Substitutions in a minibinder against UPF0102 protein A3F80_05170

The target was UPF0102 protein A3F80_05170, from unclassified Candidatus Melainabacteria.

Target sequence: MGELIQSTRKKGSQSEKIAFDYLTKNNFSILNQNWRSGKYGEIDIIATDNSSGKLVFIEVKSRSTSTDDAKELVTKNKQRQLYKLAKSYLYLNGKENCSCRFDVIAIRINKEGNKLEHIRNAFYK

Starting minibinder sequence: DEEEEEEEEARDSPEVNARIRELIREMLADQGLTVADLMKSRNPKLRRHYRELAREAVAEEEAAQQQ

Folding the sequences together gives this model.
Amino acid sequence: MGELIQSTRKKGSQSEKIAFDYLTKNNFSILNQNWRSGKYGEIDIIATDNSSGKLVFIEVKSRSTSTDDAKELVTKNKQRQLYKLAKSYLYLNGKENCSCRFDVIAIRINKEGNKLEHIRNAFYK
Amino acid sequence: DEEEEEEEEARDSPEVNARIRELIREMLADQGLTVADLMKSRNPKLRRHYRELAREAVAEEEAAQQQ
């Protein structure tokens, strides 16, 4: 039983779990994970930054070997997709006038451990 | 604006319009919502927004068919 549970968890996104834990320890309140809008796409994490009260749309990226800027990990097409998904969320929840931003959390996982970079206001600001 | 939305709807084929409606229904269903919920909103930007998303998804489907 325990081995099957661990195998099922391994199929999930390890990077998203690391990001979730980081956010909860750093004064964020998680509102949604994997917020999907049909075939159009999904937002990895939606949270409130309790330090500022801002609504934050978060893309989680895994990298293994790159020194790339975390902002460049999200293509312009993906940024536009996330913007429109965020508008769906804002409209559906009556939050059109709320202050919001887009963040990227880049995670590198290797045998030495995990490295996490949190890029606040990664695009569209 | 609603006037632009109606003009676009009239220009699309019946098949494209049917696909757009299906996609909107699926997008809303992921959030536990129905088309009726969307139509209850008096915010024309909300309905136009979902139509735009669905048109983009149709374009992506058509492009994928050619590959």

All structures and binding outcomes described here were predicted by computation, and none was measured.

1. The starting sequence served as the reference until a design improved on it. M27N replaced a methionine in the binder's second helix that rested against target S37. The calculation strongly disfavored this substitution. The asparagine instead lay against target G38 and hydrogen-bonded to its backbone, which apparently could not make up for losing a longer, nonpolar side chain at S37.

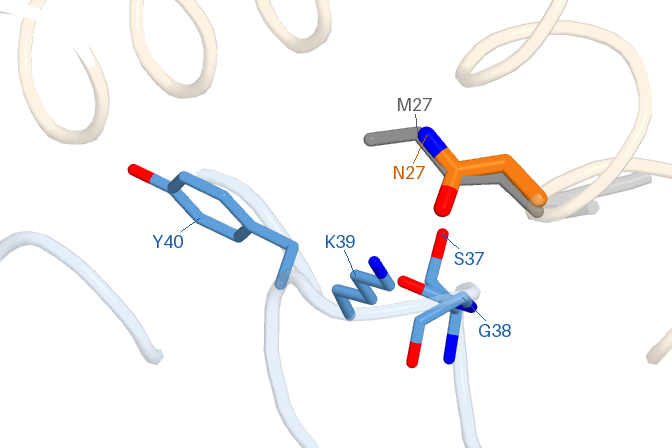
Binder substitution M27N near target S37, G38, K39 and Y40, with the old side chain in gray, the new one in orange and target residues in blue. Each close-up shows one of several predicted models, with close polar atoms joined by dashes; the text follows the consensus of the predictions, so the two can differ.

2. E56Q altered a glutamate in the binder's fourth helix that lay against target Y40 and K84, forming a hydrogen bond with the first and a salt bridge with the second. It was disfavored. Glutamine touched and hydrogen-bonded to both residues, but a neutral amide cannot form a salt bridge, so the missing charge was the likely cost.

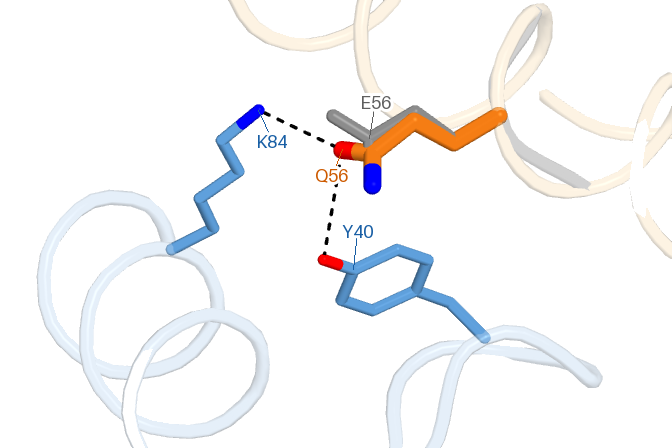
Binder substitution E56Q with target Y40 and K84.

3. K45W+Y50M changed two residues in the fourth helix, which contacted target Y91 and L92, respectively. The calculation disfavored the pair. Tryptophan still met Y91, whereas methionine left L92 and only grazed target S88. Binder E52 gained a salt bridge with target K84, and binder E61 settled against target K39. Lost hydrophobic contact with L92 may have mattered, but neither substitution was tested alone.

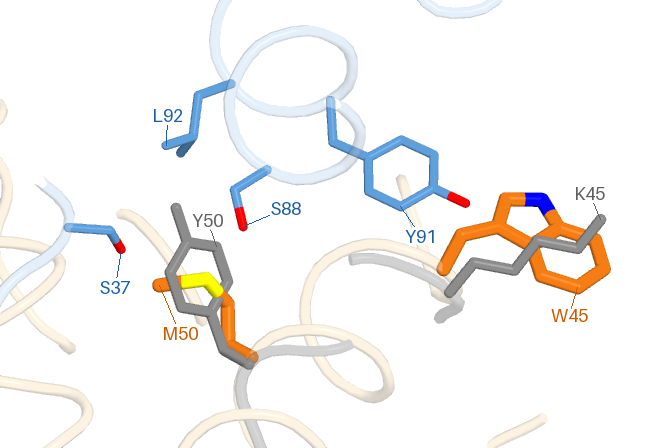
Binder substitutions K45W+Y50M with target S37, S88, Y91 and L92.

4. E56D shortened the glutamate that engaged target Y40 and K84 by one carbon. The calculation rated this design about level with the reference, which was retained. Aspartate no longer nestled against K84, yet it preserved the salt bridge and both interactions with Y40. Together with design 2, this suggested that charge mattered more here than length.

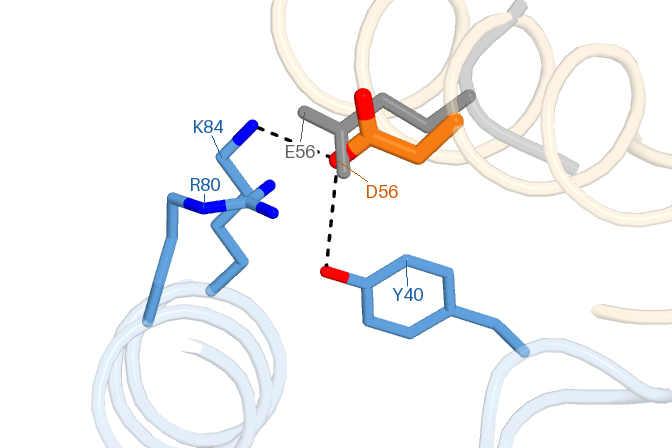
Binder substitution E56D with target Y40, R80 and K84.

5. L28A trimmed a second-helix leucine that had no consistent contact with the target. This design was disfavored. Alanine made no lasting contact either, so the interface offered no explanation. The leucine may have supported the binder's own fold.

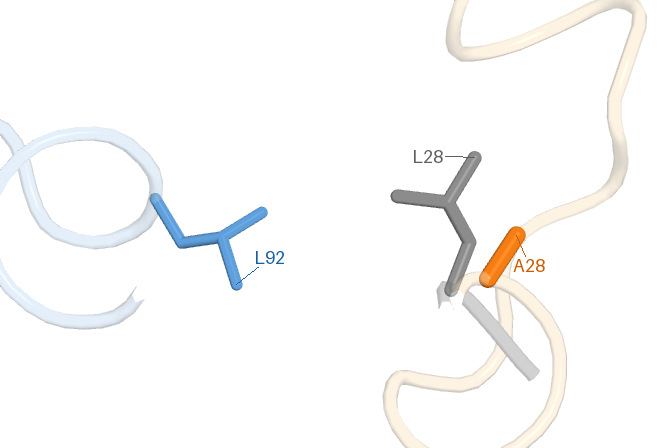
Binder substitution L28A with target L92.

6. Q31E placed a charge in the second helix, where glutamine lay against target W35 and hydrogen-bonded to both W35 and the backbone of target R36. The calculation disfavored it. Glutamate kept the W35 interactions and reached target L92, but the backbone bond disappeared, as did the contact of binder D30 with R36. Glutamine's amide can donate a hydrogen bond and a carboxylate cannot, which may explain the loss.

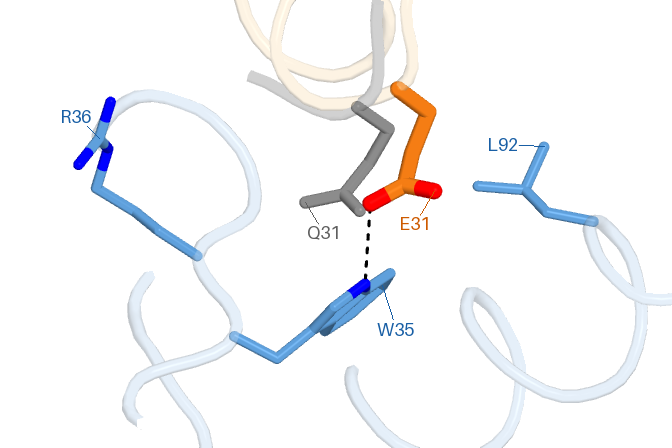
Binder substitution Q31E with target W35, R36 and L92.

7. L46Y+E56Q combined the replacement of a fourth-helix leucine that touched target Y91 with neutralization of the glutamate that bound target Y40 and K84. The combination was heavily disfavored. No reliable model of the complex emerged, so new contacts could not be assigned. Because E56Q alone had been less damaging, the tyrosine probably added a penalty of its own.

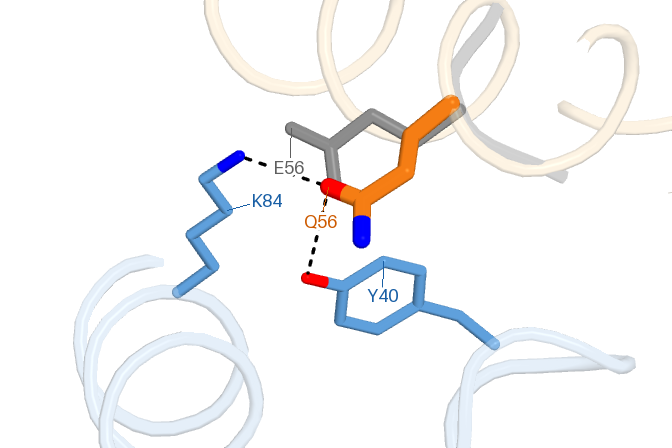
The binder's E56Q substitution in design 7, with target Y40 and K84.

8. L53I exchanged a fourth-helix leucine, which sat against target Y40 and K84, for its isomer. The calculation showed no clear preference, and the reference stood. Isoleucine touched the same two residues, suggesting that the site tolerated a shifted branch in a nonpolar side chain of equal size.

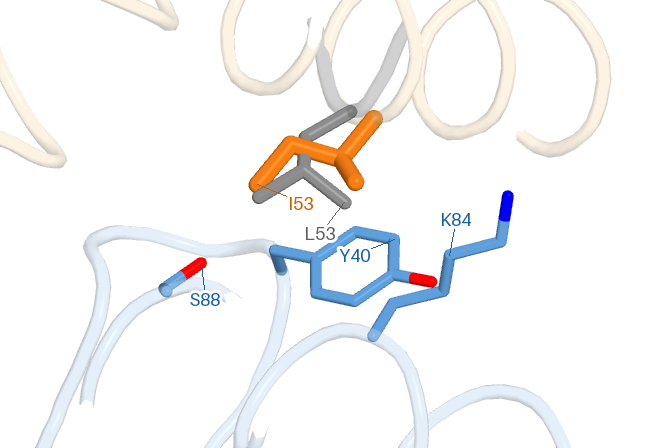
Binder substitution L53I with target Y40, K84 and S88.

9. H49Y replaced a fourth-helix histidine set among target K84, K87, S88 and Y91. Its hydrogen bonds reached the backbone of K84 and both the backbone and side chain of S88. The calculation disfavored tyrosine by a wide margin. The binder could not be placed with any certainty, leaving the cause open to inference. A larger ring without histidine's nitrogens probably could not reproduce that close-fitting network.

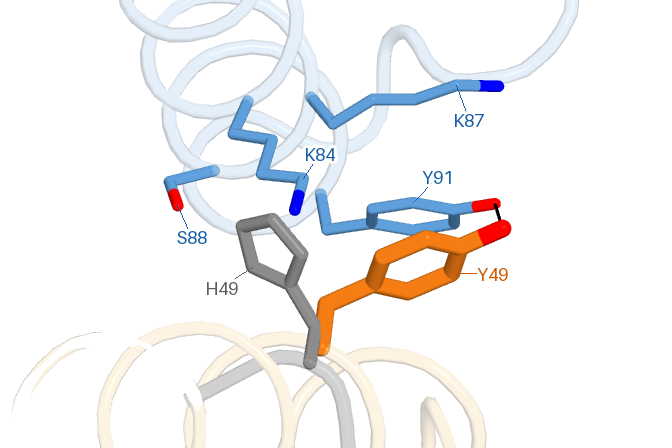
Binder substitution H49Y with target K84, K87, S88 and Y91.

10. L46Y, now alone, enlarged the binder leucine beside target Y91. The substitution was disfavored, though less severely than when paired with E56Q. Tyrosine kept the Y91 contact and hydrogen-bonded to target E96, while binder N43 lost its own bond to E96. The salt bridge from binder E52 to target K84 also reappeared. One hydrogen bond had thus been traded for another, and the rigid ring may have fitted less well than an aliphatic chain.

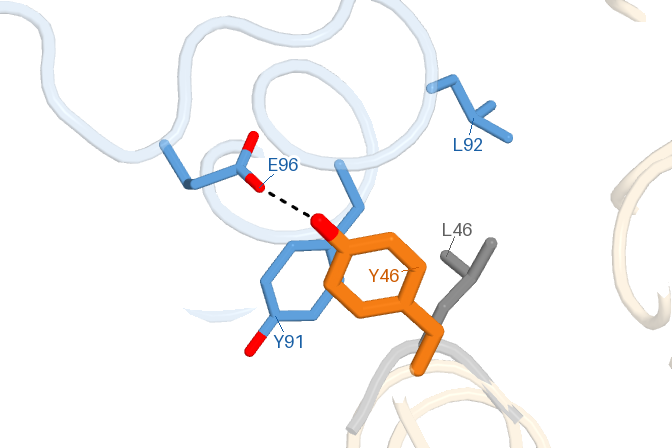
Binder substitution L46Y with target Y91, L92 and E96.

11. E56W put a large aromatic residue in place of the glutamate that interacted with target Y40 and K84. Tryptophan was disfavored by the calculation. It leaned against Y40 but formed neither the hydrogen bond nor the salt bridge. Both neutral replacements at this position had now fared worse than the two acids, supporting a need for negative charge.

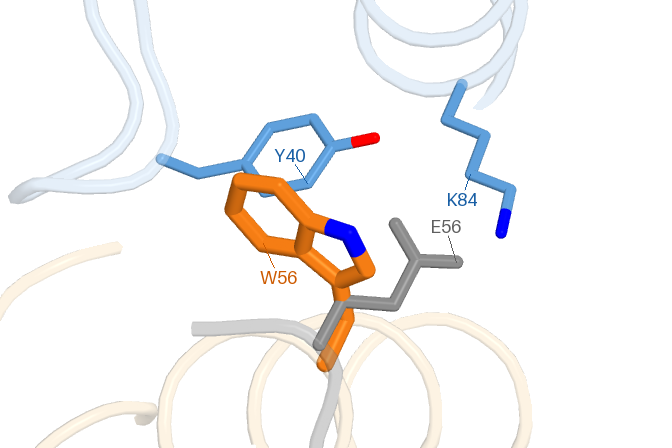
Binder substitution E56W with target Y40 and K84.

12. L53M introduced an unbranched side chain where the binder's leucine met target Y40 and K84. The calculation favored this design, and it became the reference. Methionine contacted the same pair, and binder E52 formed a salt bridge with K84. That bridge had also appeared in disfavored designs 3 and 10, so the contacts did not clearly explain the gain. Methionine's flexibility may have allowed a closer fit than either branched residue achieved.

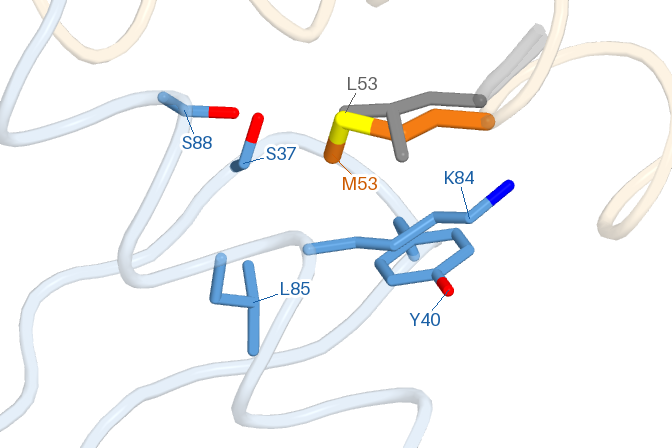
Binder substitution L53M with target S37, Y40, K84, L85 and S88.

13. S41M, made with M53 in place, replaced a serine in the binder's third helix that had no persistent target contact. It was favored and was carried into the reference. The methionine only brushed target L92. Extra nonpolar surface near that leucine, or better support for the binder's helix, might have helped, but so faint a contact left the reason uncertain.

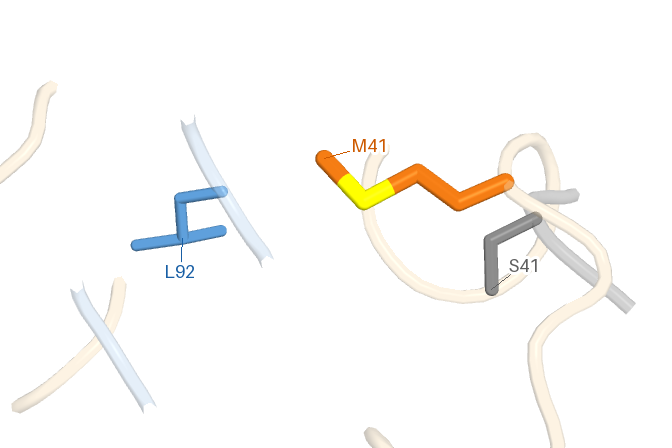
Binder substitution S41M with target L92.

14. L46M revisited the binder leucine next to target Y91, in a reference now carrying M41 and M53. The calculation was essentially indifferent, so leucine stayed. Methionine touched target L92 as well as Y91, without an evident benefit. The position appeared to accept aliphatic chains of similar size more readily than tyrosine.

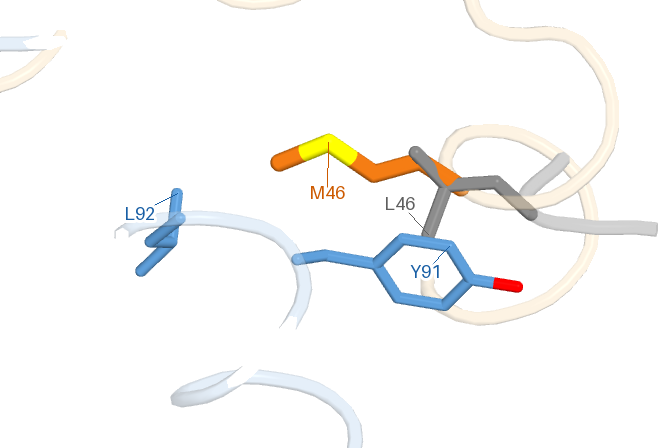
Binder substitution L46M with target Y91 and L92.

15. N43H+A57L changed a binder loop asparagine, which by then only skimmed target Y91 and E96, and a fourth-helix alanine that made no regular target contact. Favored by the calculation, the pair joined the reference. Histidine lay against Y91 and hydrogen-bonded to E96, while leucine covered target K39 and Y40. Binder L46 also reached target L92, and binder E26 formed a salt bridge with K39 as binder E61 lost its bridge and contact there. Both larger side chains plausibly filled unused space, although their contributions could not be separated.

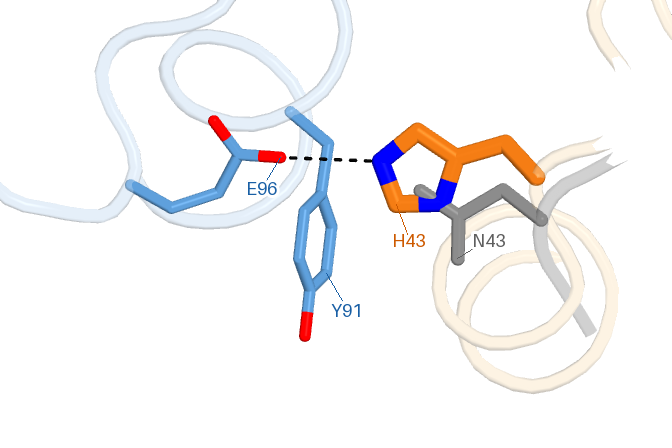
The binder's N43H substitution in design 15, with target Y91 and E96.

16. E26S removed the second-helix glutamate that had just paired with target K39. This design was neither clearly favored nor disfavored, and the reference was kept. Serine made only glancing contact with target G38, the salt bridge was gone, and binder L23 no longer touched K39. The bridge seemed to contribute little, perhaps because water competed for these charges.

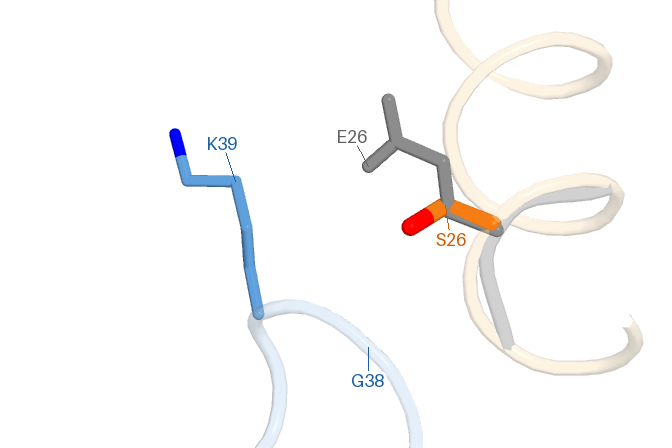
Binder substitution E26S with target G38 and K39.

Design 15 was the best overall, carrying S41M+N43H+L53M+A57L. The calculation strongly favored it over the starting sequence, and its interface was modelled with confidence.

Final minibinder sequence: DEEEEEEEEARDSPEVNARIRELIREMLADQGLTVADLMKMRHPKLRRHYREMARELVAEEEAAQQQ

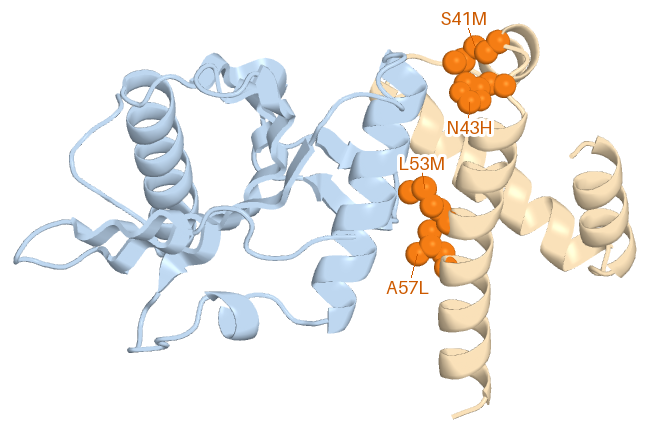
The final complex, with the target in pale blue, the binder in pale orange and side chains that differ from the start as orange spheres.

Against this target, the predictions favored a binder that combined specific polar anchors with nonpolar packing. Binder H49 supplied hydrogen bonds to the target helix at K84 and S88. Position 56 called for an acid, either glutamate or aspartate, and in the final model E56 bridged target R80 and K84 while hydrogen-bonding to Y40. Along the target's W35 to G38 stretch, the preferred binder residues were a long, nonpolar methionine at 27 and a neutral, hydrogen-bond-donating glutamine at 31.

Around these anchors, the predictions favored methionine at binder position 53 against target Y40, leucine or methionine at 46 against target Y91 and L92, and methionine at 41. Binder H43 and L57 were favored as a pair, extending the interface toward target Y91 and E96 on one side and K39 and Y40 on the other. The predictions argued against tyrosine at binder position 46 or 49, neutral residues at 56, asparagine at 27, glutamate at 31, alanine at 28 and the K45W+Y50M pair. Additional contacts alone did not ensure better predicted binding, and the salt bridge from binder E26 to target K39 appeared dispensable.